# Tuning a nanobody against a four helix bundle protein

The target is a bacterial four helix bundle protein.

Target sequence: MGTKSFKDLIVWQKAKQLAVLIYKLTESFPKSELYGLTNQMRRAAISISSNIAESYHRFHKKEKQQMLAIAFGSGSELESQIEIAKVLFPGDNFSEAEKLLQEVQKILNNFLTKS

Starting nanobody, numbered sequentially along the chain: EVQLVESGGGVVQPGGSLRLSCAASGFTFSSYDMSWVRQAPGKGPEWVSSILSNVDLTLYADSVKGRFTISRDNSKNTLYLQMNSLRPEDTALYYCARDAFFGIFFGRPEIFDHSSQGTLVTVSS

Predicted starting complex, target first:
């Protein structure tokens, strides 16, 4: 039996997988994007998992909602960036990242709409 | 008050199928995330699958992905688990559970606030 931690959250586990996948996908981007789209996509992906982890230790529902809303917003940002990347790099396959992002966003939305 | 009553368990050969049902009463069924949990002999509870209430999303443990399908019928207050391609390691007591108020914690059996007594599924040749 594992220690209770944000690491036990399915939504965090999926957000971590997504962030790793984004790092792998953006490795193939031109070096000219290192400080552009590559950086922005990686930061958005990390923000999702980071805000989920931070929300776990908040005592008040309002604070949890605020952190999870930031995570959800970062997910929307990443979704937009993926759509741009699909146009710029049509030879790359973003379908796994899109699917995983959709799952994370649905889980976050489920919580945020129950308040 | 809150009641969850499951049915559909039994003995089946490997490769077979079963459909479990869980009838809910005493609460607004459509408002709750619902889960299936199983407990094999000599082991602790294992989360199997969840279906969310506010979004169209189902989630599965890796061990059952592609073989099990969770569904719900809110008009009948009933949760289902279609189990296909059953294996001996699927042998367990299966029960349905109502998730606690915080959906991002599902996937851990201890966060369920109500559960059924369980129906035994035995997969053996």
């Amino acid at each position: 039996m594992g220690t209770k931690s944000f690491k036990d959250l399915i939504v965090w586990q999926k957000a971590k997988q997504l962030a790793v996948l984004i790092y792998k996908l953006t490795e193939s981007f031109p070096k000219s994007e290192l400080y552009g789209l590559t950086n922005q996509m990686r930061r958005a992906a990390i923000s999702i998992s980071s805000n989920i982890a931070e929300s776990y230790h908040r005592f008040h529902k309002k604070e949890k909602q605020q952190m999870l809303a930031i995570a959800f917003g970062s997910g929307s940002e990443l979704e937009s960036q993926i759509e741009i990347a699909k146009v710029l790099f049509p030879g790359d396959n973003f379908s796994e990242a899109e699917k995983l992002l959709q799952e994370v966003q649905k889980i976050l939305n489920n919580f945020l709409t129950k308040s | 008050e809150v009641q969850l009553v499951e049915s559909g368990g039994g003995v089946v050969q490997p490769g077979g199928s079963l459909r479990l049902s869980c009838a809910a009463s005493g609460f607004t069924f459509s408002s709750y995330d619902m889960s299936w949990v199983r407990q094999a002999p000599g082991k602790g509870p294992e989360w199997v699958s969840s279906i969310l209430s506010n979004v169209d999303l189902t989630l599965y443990a890796d061990s059952v992905k592609g073989r099990f399908t969770i569904s719900r019928d809110n008009s009948k207050n009933t949760l289902y688990l279609q189990m296909n391609s059953l294996r001996p390691e699927d042998t367990a007591l299966y029960y349905c559970a109502r998730d606690a108020f915080f959906g991002i914690f599902f996937g851990r059996p201890e966060i369920f606030d109500h559960s059924s007594q369980g129906t035994l599924v035995t997969v053996s040749s």

All structures and changes in binding described here are computed predictions, not measurements.

Round 1. The mutation L59→W enlarges a binder leucine that rests against target I107. The variant ranks far worse than the start, which remains the working design. It cannot be placed on the target with confidence, so its contacts are unknown, but the broad indole ring may not fit where leucine does.

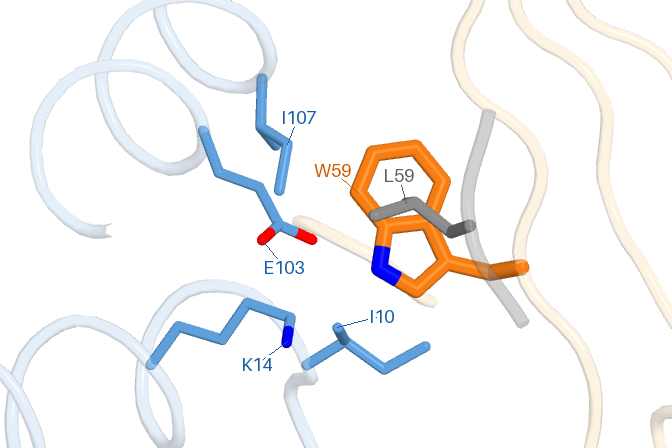
L59→W near target I10, K14, E103 and I107, with the old side chain gray, the new one orange and target residues blue. Throughout, dashed lines are the polar contacts of just the one model drawn; the text goes by what most predictions agree on, which may be fewer bonds.

Round 2. Binder L57 lies across E103, K106 and I107 on a target helix, and L57→K gives it a positive charge. This ranks far worse and yields no reliable binding geometry. Lysine could in principle pair with E103, but repulsion from K106 and poorer hydrophobic cover for I107 probably outweigh that.

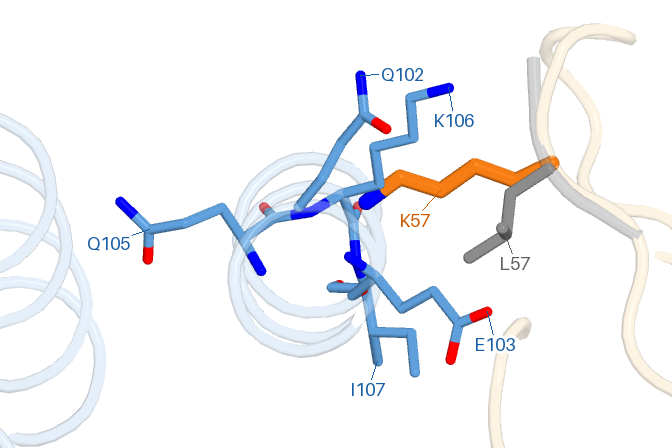
L57→K beside target E103, K106 and I107.

Round 3. I104→F puts an aromatic ring where the binder's isoleucine touches target V11 and L68. The result ranks worse, and I104 stays. The modelled complex is too uncertain to interpret, though the ring may be hard to accommodate in this version of the binder loop.

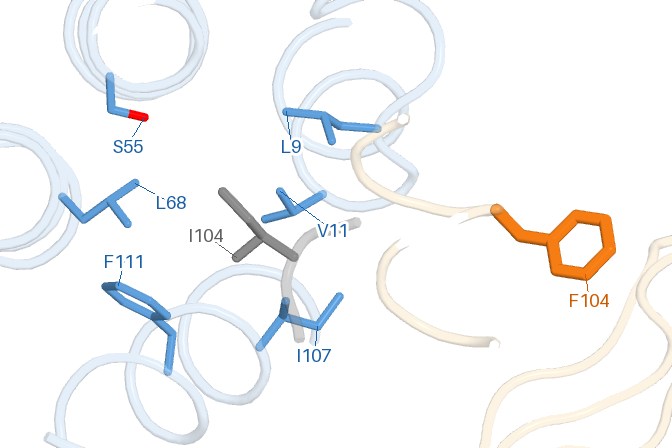
I104→F among target V11, L68 and F111.

Round 4. F102→G removes the binder side chain that leans on target F111. The variant ranks better and becomes the working design. G102 makes a backbone hydrogen bond to target N110, binder F106 bonds backbone to backbone with target I10, and binder R108 touches target K4 and hydrogen-bonds to target Y56. Small, flexible glycine plausibly lets the whole loop settle into a better fit.

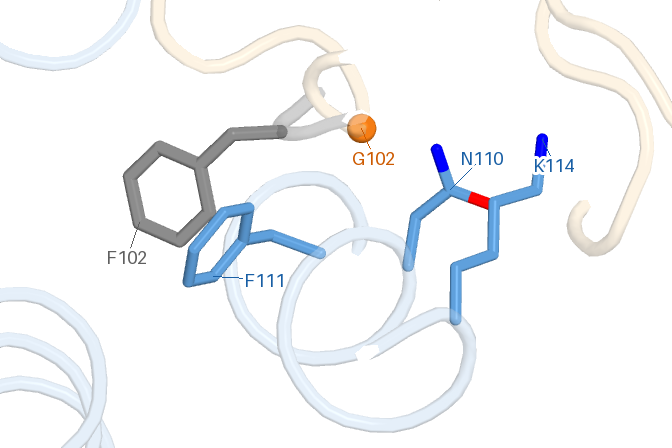
F102→G with target N110, F111 and K114.

Round 5. G102→M places a long hydrophobic side chain at that same position, whose backbone bonds to target N110. It ranks worse, so glycine is kept. Methionine reaches target F111, but the N110 bond disappears. Binder F106 stops packing against target I10, and binder R108 trades its bond to target Y56 for a salt bridge with target D8. As with phenylalanine, touching F111 from here seems to compromise the rest of the loop.

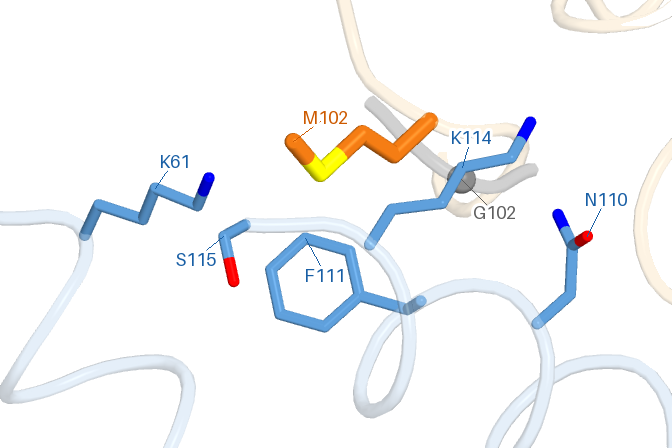
G102→M near target N110, F111 and K114.

Round 6. The neighbouring binder glycine, which only grazes target I107 and N110, is changed by G103→H. The mutation ranks worse and is dropped. Histidine finds no lasting partner, the backbone bonds of binder G102 and F106 vanish, and binder F105 leaves target Y56, although binder N54 gains contact with N110. A bulky side chain here probably displaces the loop.

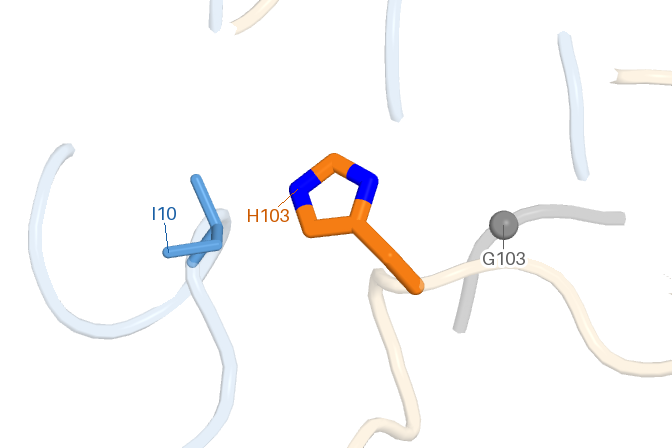
G103→H shown with target I10.

Round 7. F106→W enlarges a binder ring at a position that both packs against target I10 and hydrogen-bonds to its backbone. Tryptophan ranks worse, leaving F106 in place. It still touches I10, and binder E110 gains a salt bridge to target K4, but the backbone bond is lost. The larger ring may pull the two main chains out of alignment.

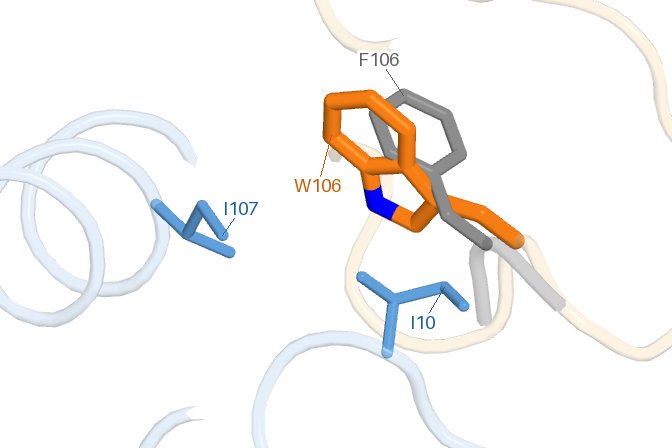
F106→W beside target I10 and I107.

Round 8. Binder D33 forms a hydrogen bond to target N110 and a salt bridge with target K114. With D33→Y, the design ranks far worse, and aspartate is retained. No trustworthy placement emerges, but tyrosine removes the negative charge and adds bulk, either of which could disrupt this polar site.

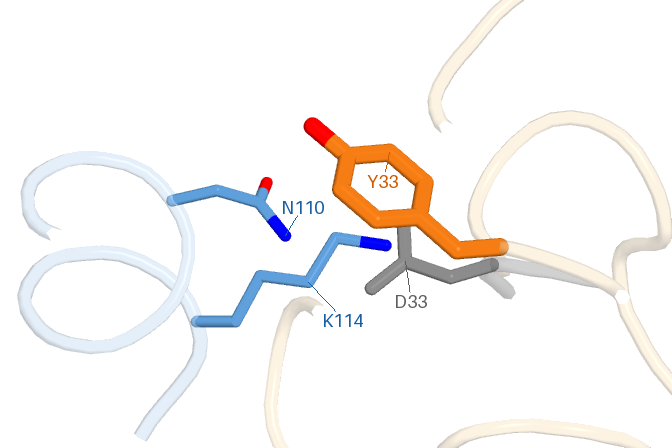
D33→Y with target N110 and K114.

Round 9. E110→D shortens an acidic binder side chain that only brushes target K4. This ranks far better and is carried forward, so the working design now has G102 and D110. The aspartate has no persistent contact with the target. Elsewhere, binder L59 gains target I10, binder F106 loses its packing there, and binder S31 loses a backbone bond to target K114. These contacts do not explain so large a gain, and an effect on loop shape is only a possibility.

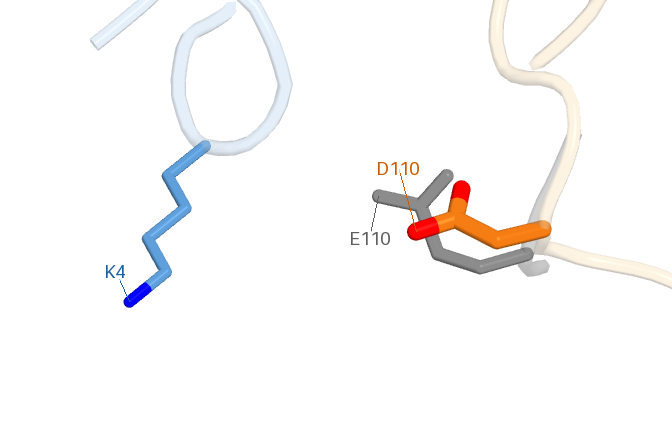
E110→D near target K4.

Round 10. S53→D adds a negative charge where the binder's serine hydrogen-bonds to target K114. The ranking is essentially unchanged, and serine stays. D53 forms a salt bridge with K114, binder D56 forms another with target K106, and binder F106 again packs against target I10. The cost of stripping water from charged groups may cancel their added attraction.

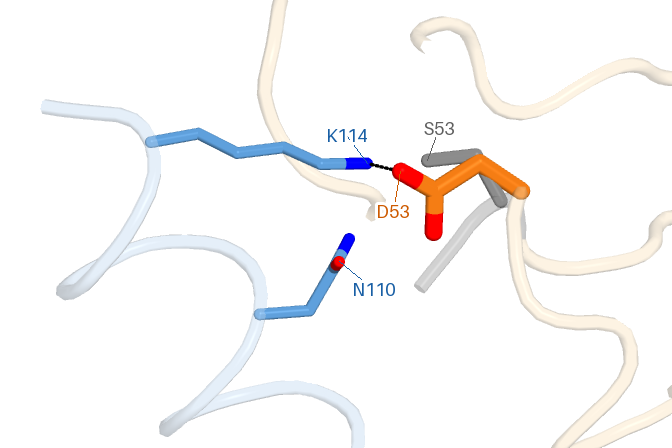
S53→D beside target N110 and K114.

Round 11. D33→Q substitutes a longer, neutral amide for the binder aspartate that engages target N110 and K114. The variant ranks worse and is set aside. Glutamine keeps the N110 hydrogen bond but cannot form the salt bridge, and binder L59 slips off target I107. Hydrogen bonding alone appears insufficient here.

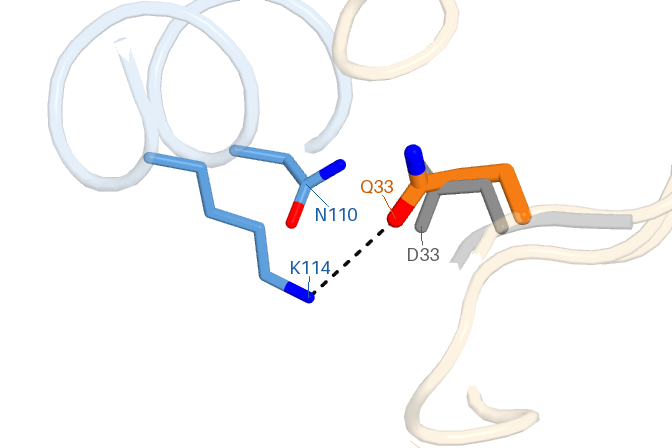
D33→Q with target N110 and K114.

Round 12. D33→S offers target N110 and K114 a small hydroxyl in place of the same carboxylate. Serine ranks far worse, so D33 remains. The N110 bond survives and binder S31 regains its backbone bond to K114, but the salt bridge is gone. Large, medium and small neutral replacements all fall behind, which points to charge as the likely requirement.

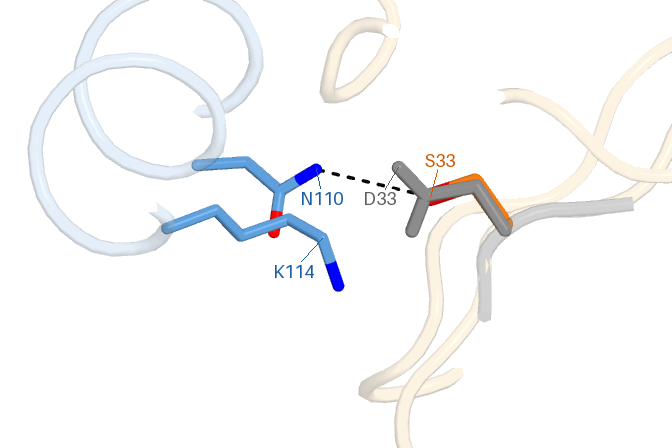
D33→S with target N110 and K114.

Round 13. In the working design, binder R108 lies against target D8 and hydrogen-bonds to target Y56. R108→L ranks about the same and is not adopted. Leucine keeps the D8 contact and adds target L9, so new hydrophobic packing may make up for the missing hydrogen bond.

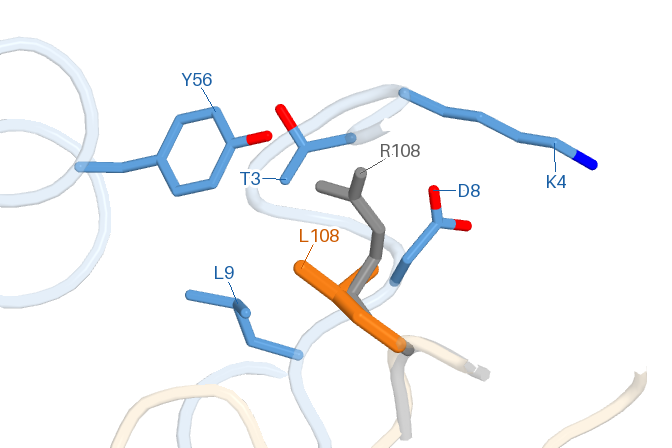
R108→L among target D8, L9 and Y56.

Round 14. V55→Y replaces a small binder side chain that touches target K106 with a phenol ring. The two designs rank roughly level, and valine is kept. Tyrosine contacts target K106 and N110 and hydrogen-bonds to target N109, while binder S31 regains its bond to target K114. These additions may be too exposed to water to contribute much.

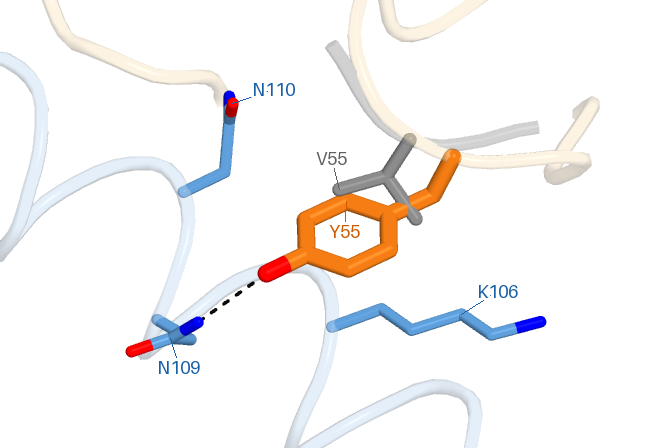
V55→Y beside target K106, N109 and N110.

Round 15. Binder F105 sits against target L9 and Y56, and F105→L makes it smaller and aliphatic. Leucine ranks worse, so the ring stays. Both partners remain in contact, but binder R108 leaves target D8, while binder S31 and N54 gain backbone bonds to target K114 and N110, respectively. A flat aromatic face probably covers L9 and Y56 more fully than leucine can.

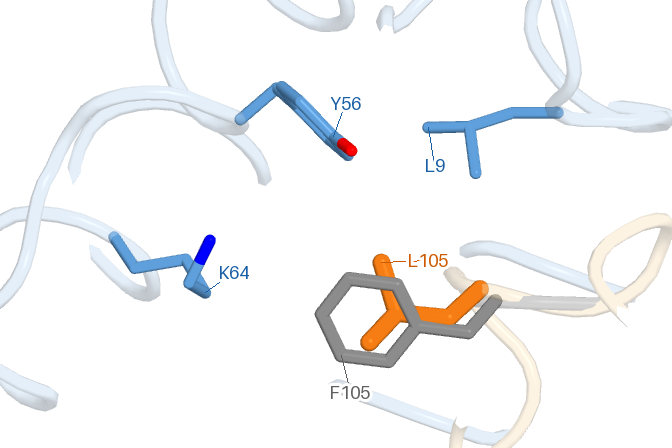
F105→L with target L9, Y56 and K64.

Round 16. I104→F is now made in the binder carrying G102 and D110, where isoleucine touches target L68 and F111. It ranks on a par with the working design, which keeps I104. The ring holds both contacts and extends to target L9 and Y56. The contrast with round 3 suggests that the altered loop has room for it: a mutation's effect can depend on the surrounding sequence.

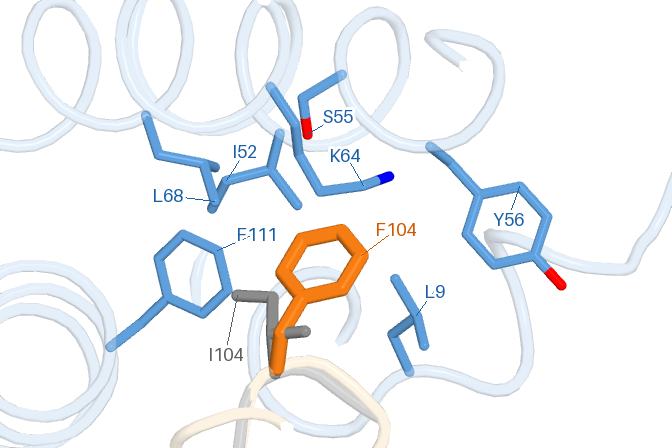
I104→F among target L9, Y56, L68 and F111.

Round 17. I104→V trims one carbon from the same binder side chain, which faces target L68 and F111. The variant ranks far worse and is discarded. Valine touches the same partners, binder L52 gains target I107, and binder S31 bonds to target K114, so the contacts alone do not account for the drop. The shorter side chain may leave a hydrophobic hollow underfilled.

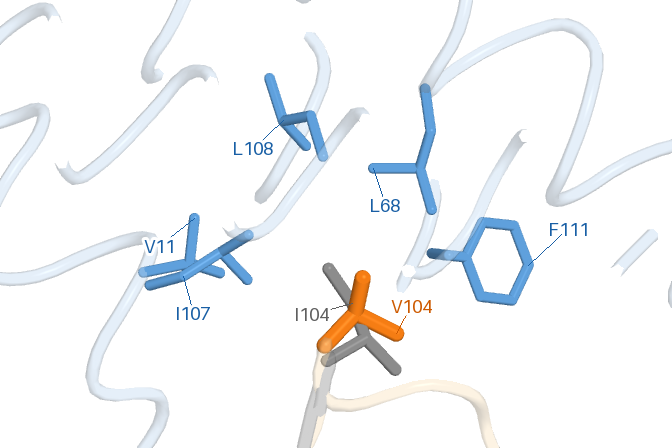
I104→V near target V11, L68 and F111.

Round 18. F101→N exchanges a binder ring that only skims target F111 for a small polar amide. The ranking hardly moves, and F101 is retained. Asparagine is just as marginal a partner for F111, while binder R108 picks up target L9. Position 101 seems to contribute little to the interface.

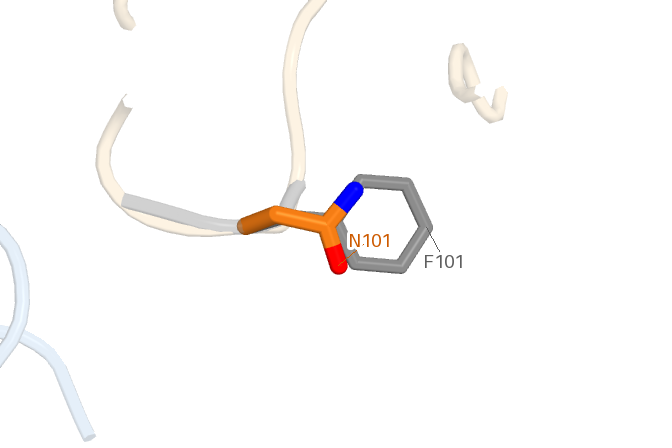
F101→N, with no target residue close enough to be drawn.

Round 19. N54→Y introduces a large aromatic side chain at a binder position that has no stable target contact in the working design. It ranks worse, and asparagine stays. Tyrosine lies against target N110, T113 and K114 and makes a backbone bond to N110, and binder S31, L52 and R108 gain contacts too. These gains leave the result unexplained, although the ring might disturb the polar site that binder D33 uses.

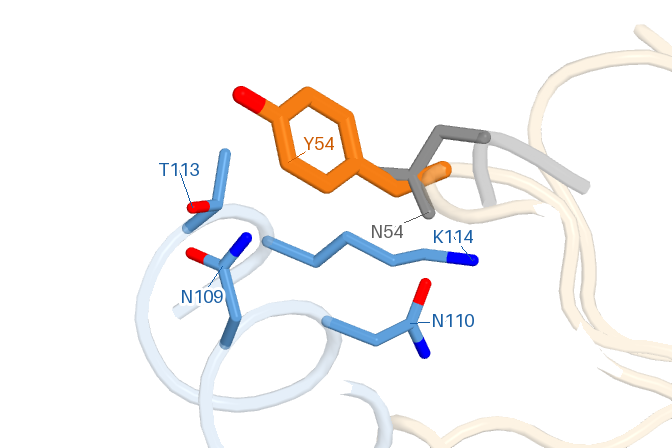
N54→Y beside target N110, T113 and K114.

The best design overall is the working design from round 9, which carries F102→G and E110→D and ranks far better than the start in predicted binding. Its interface is modelled with confidence.

Final sequence: EVQLVESGGGVVQPGGSLRLSCAASGFTFSSYDMSWVRQAPGKGPEWVSSILSNVDLTLYADSVKGRFTISRDNSKNTLYLQMNSLRPEDTALYYCARDAFGGIFFGRPDIFDHSSQGTLVTVSS

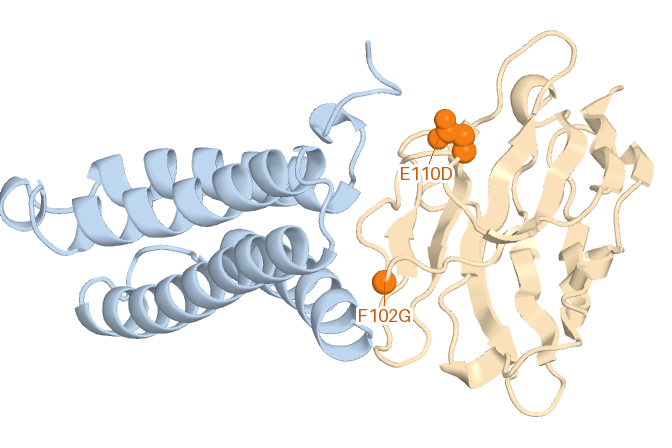
The whole final complex, with the target pale blue, the binder pale orange and the side chains that differ from the start as orange spheres.

The predictions favor a binder that combines a charged anchor with closely fitted hydrophobic side chains. The anchor is binder D33, paired with target K114 and N110, and every neutral replacement tried there ranks worse. Binder L57 and L59 cover target I107, and lysine at 57 and tryptophan at 59 are best avoided.

In the binder's long loop, the predictions favor glycine at 102 and 103, which appears to permit backbone bonds to target N110 and I10. Binder position 104 needs enough hydrophobic bulk for target L68 and F111: isoleucine serves, phenylalanine matches it only in the final loop, and valine falls well short. Phenylalanine is preferred over leucine at 105, against target L9 and Y56, and over tryptophan at 106, beside target I10. Aspartate is strongly favored over glutamate at binder 110, despite having no steady partner on the target.

Binder positions 53, 55, 101 and 108 tolerate the mutations tried without benefiting, while tyrosine at 54 is disfavored. For this target, predicted binding seems to depend more on side-chain fit, loop shape and a well-placed charge than on adding contacts.